The binder covers a patch of the quinol monooxygenase YgiN where a helical stretch lies beside a strand, offering hydrophobic side chains, arginines and backbone groups open to hydrogen bonding. The binder is a nanobody, and each variant is made from the best design so far. Nothing here is measured: structures and effects on binding alike are a model's predictions.

Target sequence: MLIVTGTIELDEDSVAPAREAARVMMEETRREDGCLTYEFAQVIGTETRFRIYEEWRDRAALEAHFATPHMATFRAALAGLNVVSRRLVTISDGRIEPL

Starting nanobody: QVQLVESGGGLVQAGDSLRLSCAASGRTFSGYDVAWFRQAPGKEREFVAAIIWRGGFTYYADSVRGRFTISKDNAKNTVNLRMNSLKSEDTAIYYCAAVNPTRTYSLRKAKDYDYWGQGTQVTVSS

In silico complex, binder last:
């Protein structure tokens, strides 16, 4: 299992169109066979900072995700927007246990 | 270590197109985010375009949006900038830059990029 996680900051004018593009992206991505979790969340107390959290069955599922038509649509939507800063990483080899 | 080399610059007429290339040696671009910056005489380096290697997201300065296209070529290990509808205001030295995306960085700030090429001159005459 792979985790993809991080943050992205947008300028103010990019927030509304990014939220709409992300809504569609999340709906389509959650239908992918290897997608376990897929969330874009706005950070409480901010208007422009977003937390990204994804869980993928394996690396092959993640690579297949990059080739989907909805990913191509999402790339096009974000190309018109102003991303201020980002950090996005993969985490592998994690154990999942009850808290 | 990543070493970056730009190519494809030259003298062109306004309205022409030009294609810049940035090659990496020592390591692949895989795992780096890459940007083009430019610097006109007497001005500070300014952001032109960026590509996020994983996922292929692209970002542009407003002054070039719709005219320039950044892309990557995994097989050649290059990042390219196709520049259409060139204007005299596009005259500058164009620099390729790269950053390790495992830390937070500002896409549009030259100071946040770790590796730089030596630049290639683009001159657009009227």
């Amino acid at each position: 299992m792979l985790i993809v996680t991080g943050t992205i900051e947008l300028d103010e004018d990019s927030v509304a169109p990014a939220r709409e593009a992300a809504r569609v992206m999340m709906e389509e991505t959650r239908r992918e066979d290897g997608c376990l979790t897929y969330e874009f969340a706005q950070v409480i107390g901010t208007e422009t900072r977003f937390r990204i959290y994804e869980e993928w069955r394996d690396r092959a599922a993640l690579e297949a995700h990059f080739a989907t038509p909805h990913m191509a649509t999402f790339r096009a939507a974000l190309a018109g927007l102003n991303v201020v800063s980002r950090r996005l990483v993969t985490i592998s080899d994690g154990r999942i246990e009850p808290l | 270590q990543v070493q970056l080399v730009e190519s494809g610059g030259g003298l062109v007429q306004a309205g022409d197109s030009l294609r810049l290339s940035c090659a990496a040696s020592g390591r692949t671009f895989s795992g780096y985010d890459v940007a083009w910056f430019r610097q006109a005489p007497g001005k500070e380096r300014e952001f032109v375009a960026a590509i996020i290697w994983r996922g292929g997201f692209t970002y542009y300065a407003d002054s070039v949006r719709g005219r320039f296209t950044i892309s990557k070529d995994n097989a050649k290990n290059t990042v390219n900038l196709r520049m259409n509808s060139l204007k005299s205001e596009d005259t500058a030295i164009y620099y390729c830059a790269a950053v390790n995306p495992t830390r937070t960085y500002s896409l549009r700030k030259a100071k946040d990029y770790d590796y730089w090429g030596q630049g290639t001159q683009v001159t657009v005459s009227s």

Numbering runs sequentially along each chain and follows no antibody scheme. At the start, the binder's CDR2 loop faces the helical side, with F57 against target M71, F74, R75 and L78. CDR3 follows the strand, where binder Y105 and L107 pair backbone to backbone with target R86 and V84. Binder D33, in CDR1, forms a salt bridge with target R86.

## S106D

Q: Is the S106D variant predicted to hold the target more tightly?

A: Seemingly not; its modelled grip loosens. Binder S106, in CDR3, only brushes target V84 and S85. With aspartate there, the model cannot place the binder reliably, so there are no new contacts to read. A charge may be costly so close to the strand, where it could lose water without gaining a partner. The starting design stays.

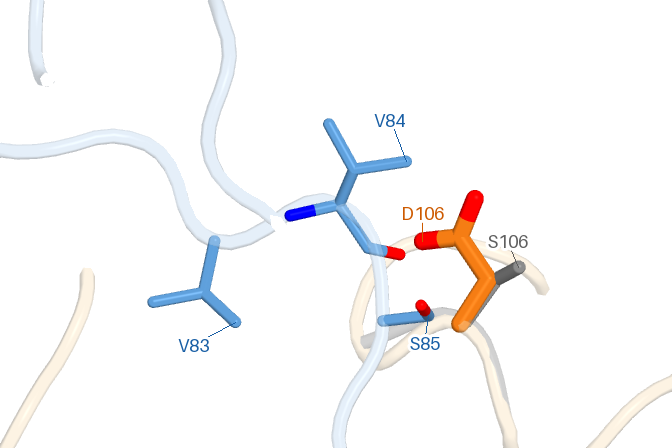
S106D beside target V83, V84 and S85, with the old side chain gray, the new one orange and target residues blue. These views use one predicted model apiece and draw its polar contacts as dashes; some don't hold up in repeat predictions, and the text doesn't count them.

## S106P

Q: Suppose S106P is introduced instead. What happens to predicted binding?

A: It is predicted to fall sharply. The serine's light contact with target V84 and S85 gives way to an uncertain complex. Proline removes a backbone NH and restricts the chain's shape, which could disturb the strand pairing made by the binder residues on either side. Serine is kept.

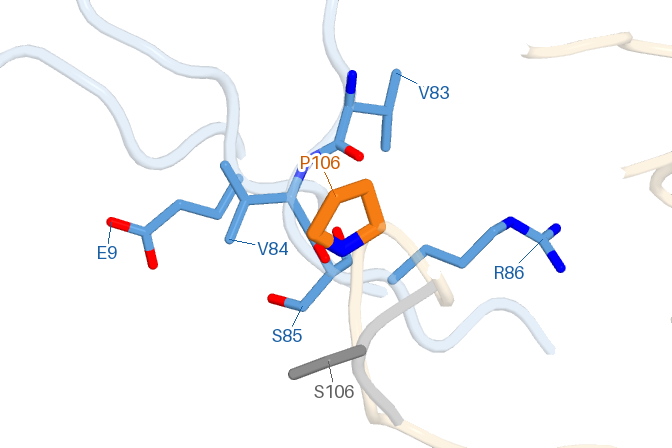
S106P laid onto the earlier design's pose, with target E9, V83, V84, S85 and R86.

## I52V

Q: Is I52V likely to strengthen binding in the model?

A: No, its predicted effect is about neutral. Binder I52, in CDR2, rests against target R86, and valine does the same with one carbon fewer. That carbon seems to contribute little, and the starting design remains the best so far.

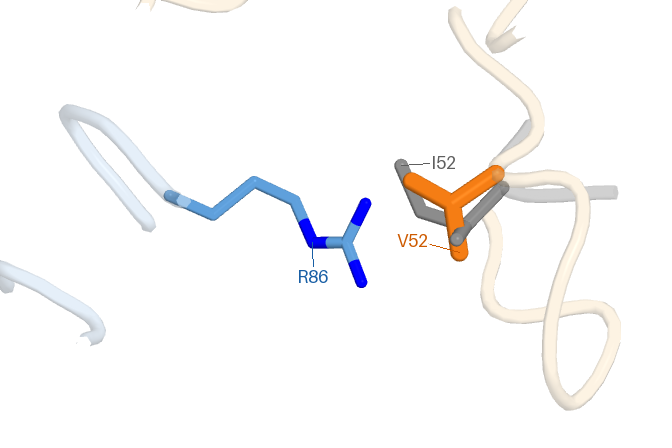
I52V beside target R86.

## L107Y

Q: Is the L107Y variant predicted to bind the target more strongly?

A: No, it is predicted to bind more weakly. Binder L107, in CDR3, lies against target V83 and shares a backbone hydrogen bond with V84. The tyrosine variant has no dependable placement. Its larger, more rigid side chain may fit poorly along the strand, and it is not carried forward.

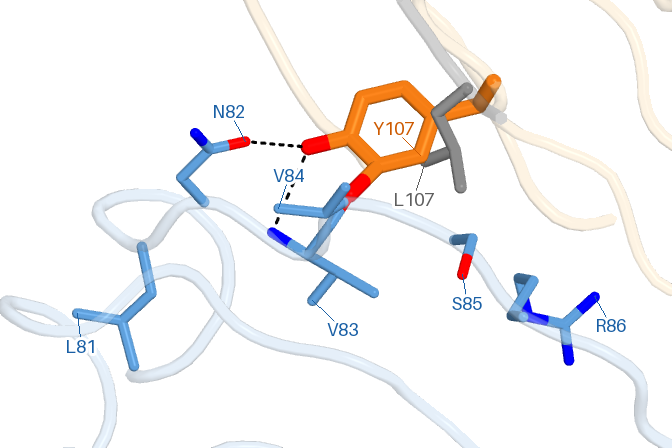
L107Y with the target stretch from L81 to R86.

## P101L

Q: Here is a basic question: what does P101L do to computed affinity?

A: It reduces computed affinity. Binder P101, in CDR3, only grazes target R86, R87 and L88, and leucine leaves the binding arrangement unclear. Such light contacts do not explain the loss, though proline's ring may help hold the loop in shape. Proline stays.

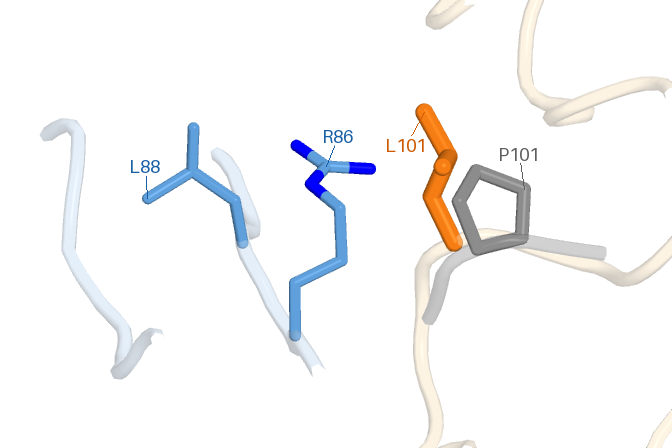
P101L near target R86 and L88.

## F57Y

Q: Does F57Y leave modelled binding better or worse than in the best design so far?

A: Worse, by prediction. Binder F57 nestles among target M71, F74, R75 and L78, whereas the tyrosine variant cannot be positioned with confidence. The only addition is a hydroxyl, which is probably hard to accommodate in these largely nonpolar surroundings. Phenylalanine is retained.

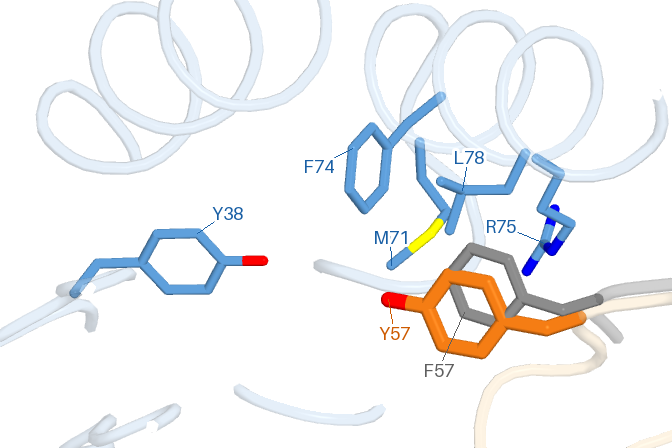
F57Y among target Y38, M71, F74, R75 and L78.

## T58W

Q: Is the T58W variant expected to hold on more tightly?

A: Seemingly yes; its predicted grip tightens. Binder T58, in CDR2, hardly reaches target L78 and A79, while tryptophan lies against R75 and A79. A broad ring can cover both an arginine side chain and an alanine methyl, which plausibly explains the gain.

Elsewhere, binder R65 in the framework loses its hydrogen bond to target N82, and binder R108 in CDR3 stops packing against that same residue. Despite these losses, the T58W variant becomes the best design so far.

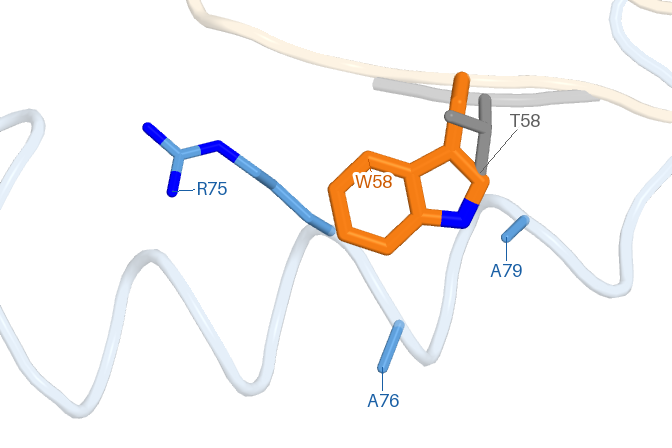
T58W beside target R75, A76 and A79.

## P101E

Q: If P101E is added to the T58W design, what happens to predicted binding?

A: Predicted binding drops steeply. Binder P101 here skims the target strand from R86 to V89, and glutamate yields no trustworthy complex. Nearby target arginines are evidently not enough to make an acid welcome. Since leucine also loses at this position, removing proline's constraint may be the shared cause. The mutation is dropped.

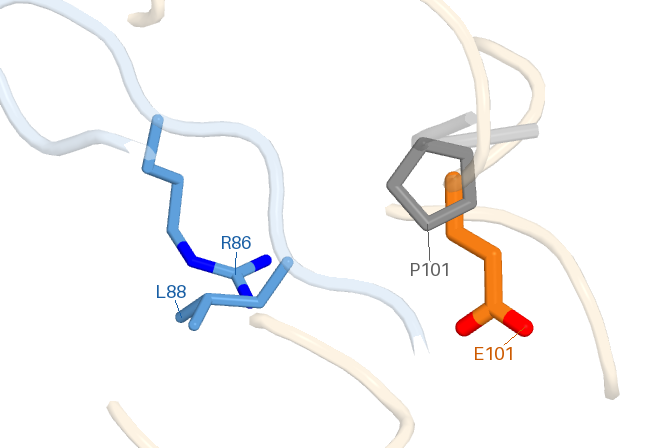
P101E near target R86 and L88.

## L107Y alongside W58

Q: With binder W58 in place, is L107Y likely to strengthen modelled binding?

A: No, it is again predicted to weaken it. This time the new contacts can be read. Leucine's backbone hydrogen bond with target V84 disappears, while tyrosine packs against target V83 and hydrogen bonds to its backbone. Binder S106 also picks up a hydrogen bond to the backbone of target V84.

One inference is that these new contacts are a poor exchange for the original backbone pairing. Leucine stays.

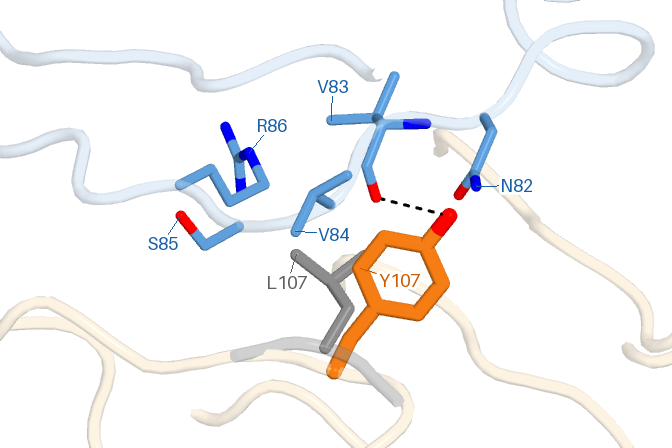
L107Y with target N82, V83, V84, S85 and R86.

## Y105W

Q: Does Y105W make predicted binding better or worse?

A: Much worse, in the model. Binder Y105, in CDR3, both pairs with the backbone of target R86 and packs against that residue. With tryptophan, no reliable arrangement emerges. The larger ring may crowd a spot where binder D33 and I52 also approach the arginine. Tyrosine is kept.

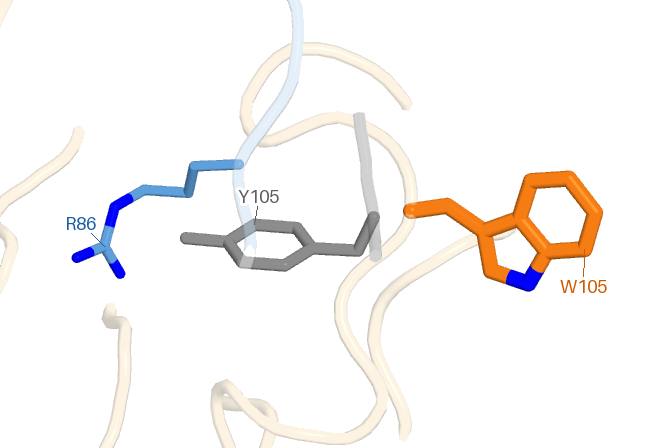
Y105W laid onto the earlier design's pose, beside target R86.

## R54S

Q: Is the R54S variant predicted to bind more strongly?

A: Yes, its computed binding is stronger. Binder R54, in CDR2, makes only glancing contact with target T90, and serine makes similarly light contact with target F66. Farther away, binder P101 gains a backbone hydrogen bond with target L88, extending the pairing along the strand.

The local contacts explain little. Removing a long, positive side chain may let the binder settle better on an arginine-rich surface. Binder R54 does lie near target R59 in the starting design, although that repulsion is not evident once W58 is present. R54S is carried forward with T58W.

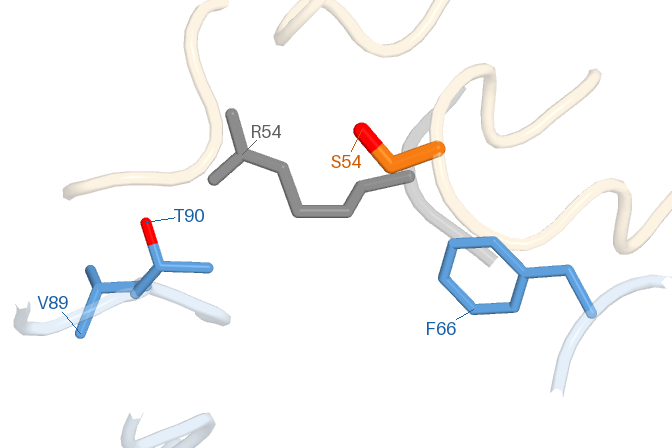
R54S with target F66, V89 and T90.

## Y59K and P101I

Q: Do Y59K and P101I together leave modelled binding better or worse?

A: Far worse, the model predicts. Beforehand, binder Y59 in CDR2 rests on target V83, and binder P101 has its backbone bond with target L88. The double mutant's position is too uncertain to interpret. Lysine may give up useful aromatic packing and isoleucine may reshape CDR3, but their shares of the loss cannot be separated. Neither is kept.

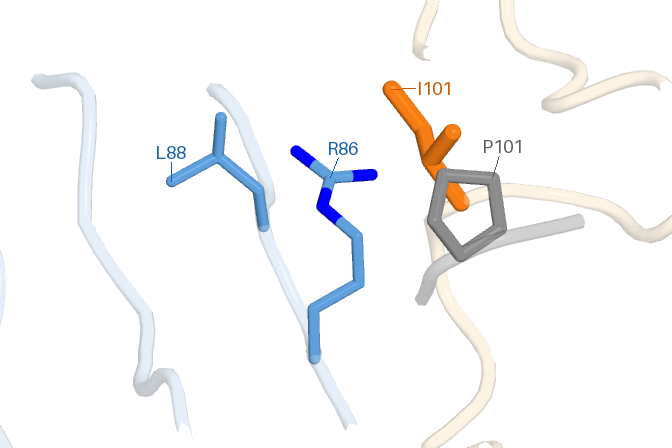
P101I laid onto the earlier design's pose, near target R86 and L88.

## I52T and G55S

Q: Is a variant with both I52T and G55S predicted to grip the target more tightly?

A: Seemingly yes; the modelled hold is firmer. In CDR2, binder T52 packs against target R86 as isoleucine does. Binder S55 keeps glycine's backbone hydrogen bond to target R75 and adds packing against F66. Over in CDR3, binder L107 gains contact with target S85 and R86.

Serine may fill a small gap, and threonine offers the arginine a more polar neighbor, but no variant isolates either effect. Both mutations join the best design so far.

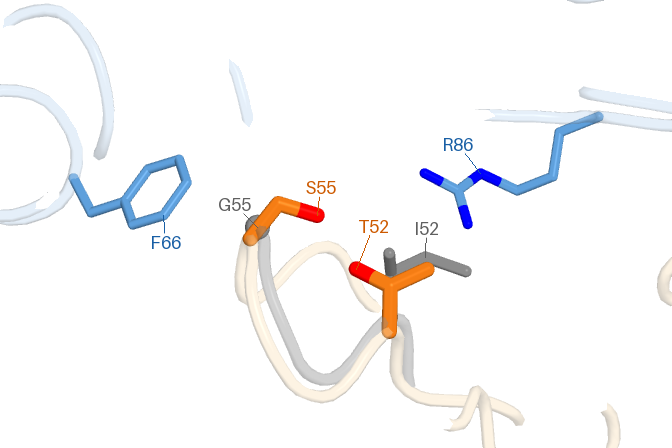
G55S and I52T with target F66 and R86.

## F57A

Q: Suppose F57A comes next. What happens to computed binding?

A: Computed binding decreases greatly. Binder F57 contacts target M71, F74, R75 and L78, whereas alanine scarcely reaches R75 alone. A methyl group presumably leaves most of this hydrophobic patch uncovered. Taken with F57Y, this suggests that the site needs both bulk and a nonpolar tip. F57 stays.

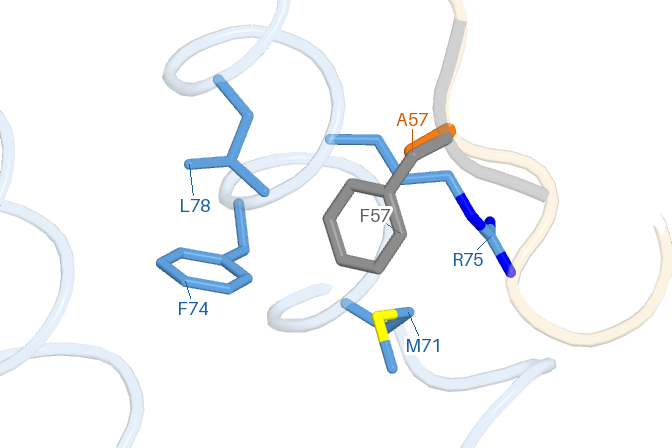
F57A among target M71, F74, R75 and L78.

## W58Y

Q: Is W58Y likely to strengthen predicted binding?

A: Yes, stronger binding is expected. In the best design so far, binder W58 packs only against target A79, while tyrosine reaches both R75 and A79. The smaller ring may sit better on the helix now that neighboring CDR2 residues have changed. Y58 is carried forward.

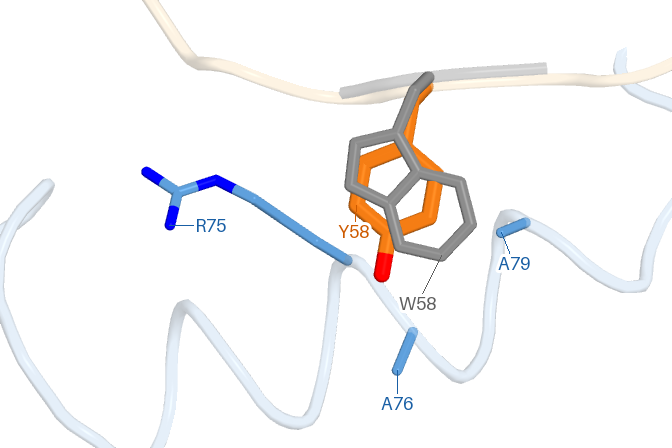
W58Y beside target R75, A76 and A79.

## F57N and R103K

Q: Is the variant carrying F57N and R103K predicted to bind more strongly?

A: No, it is predicted to bind far more weakly. Asparagine replaces the close packing of binder F57 with faint contacts to target M71, R75 and L78. At binder position 103, in CDR3, arginine and lysine alike just brush target R86 and R87. Binder R108 also loses its hydrogen bond to the backbone of target V83.

Losing the ring is a plausible cause, since F57A alone is so damaging, but a contribution from R103K cannot be excluded. Both mutations are discarded.

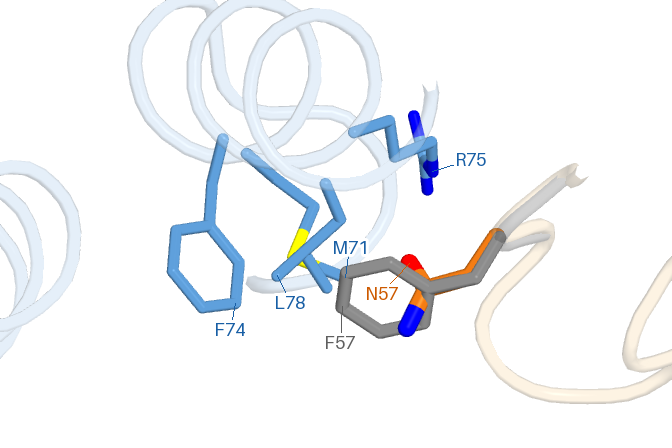
F57N among target M71, F74, R75 and L78.

## Y58T

Q: Put simply, what does Y58T, a return to the starting residue, do to predicted affinity?

A: It lowers predicted affinity. Binder Y58 lies against target R75 and A79, while threonine only grazes L78 and A79. Hydrogen bonds from the binder's G56 backbone to target R75 and from binder R108 to the target's V83 backbone are lost too. New packing of binder R65 against target G80 apparently does not compensate. This supports the value of an aromatic ring here, and Y58 stays.

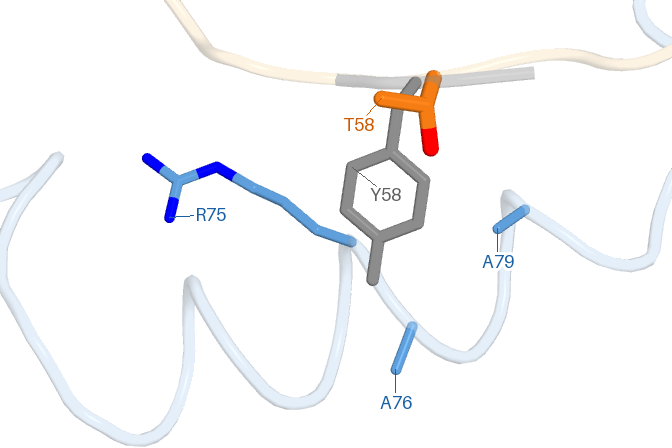
Y58T beside target R75, A76 and A79.

## The resulting design

The best design overall carries I52T, R54S, G55S and T58Y. It is predicted to bind far better than the starting nanobody, and its interface is modelled with confidence.

Final sequence: QVQLVESGGGLVQAGDSLRLSCAASGRTFSGYDVAWFRQAPGKEREFVAAITWSSGFYYYADSVRGRFTISKDNAKNTVNLRMNSLKSEDTAIYYCAAVNPTRTYSLRKAKDYDYWGQGTQVTVSS

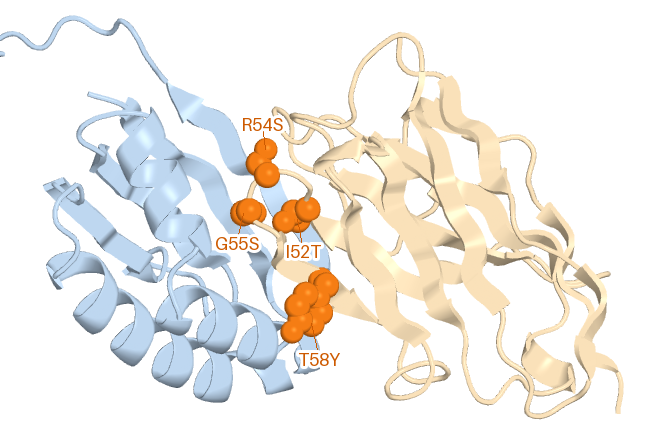
The whole final complex, with the target pale blue, the binder pale orange and the side chains that differ from the start as orange spheres.

## What this target wants from a binder

On the helical side, the predictions favor neighboring aromatic residues in CDR2. Binder position 57 does best as phenylalanine, covering target M71, F74, R75 and L78. Position 58 benefits from a ring across target R75 and A79, with tyrosine ahead of both tryptophan and threonine. Nearby, serine is preferred to arginine at binder position 54, and T52 and S55 are favored as a pair.

Along the strand, the predictions favor preserving the backbone pairing of binder P101, Y105 and L107 with target L88, R86 and V84. Proline, tyrosine and leucine outperform the replacements tried there, as does the small, neutral serine at binder position 106. The salt bridge from binder D33 to target R86 and the packing of binder Y59 against target L78 and V83 also belong to the final interface, though neither is tested alone.

The changes to avoid, according to the model, are shrinking binder F57 or giving it a hydroxyl, enlarging Y105 or L107, replacing P101, and putting aspartate or proline at position 106.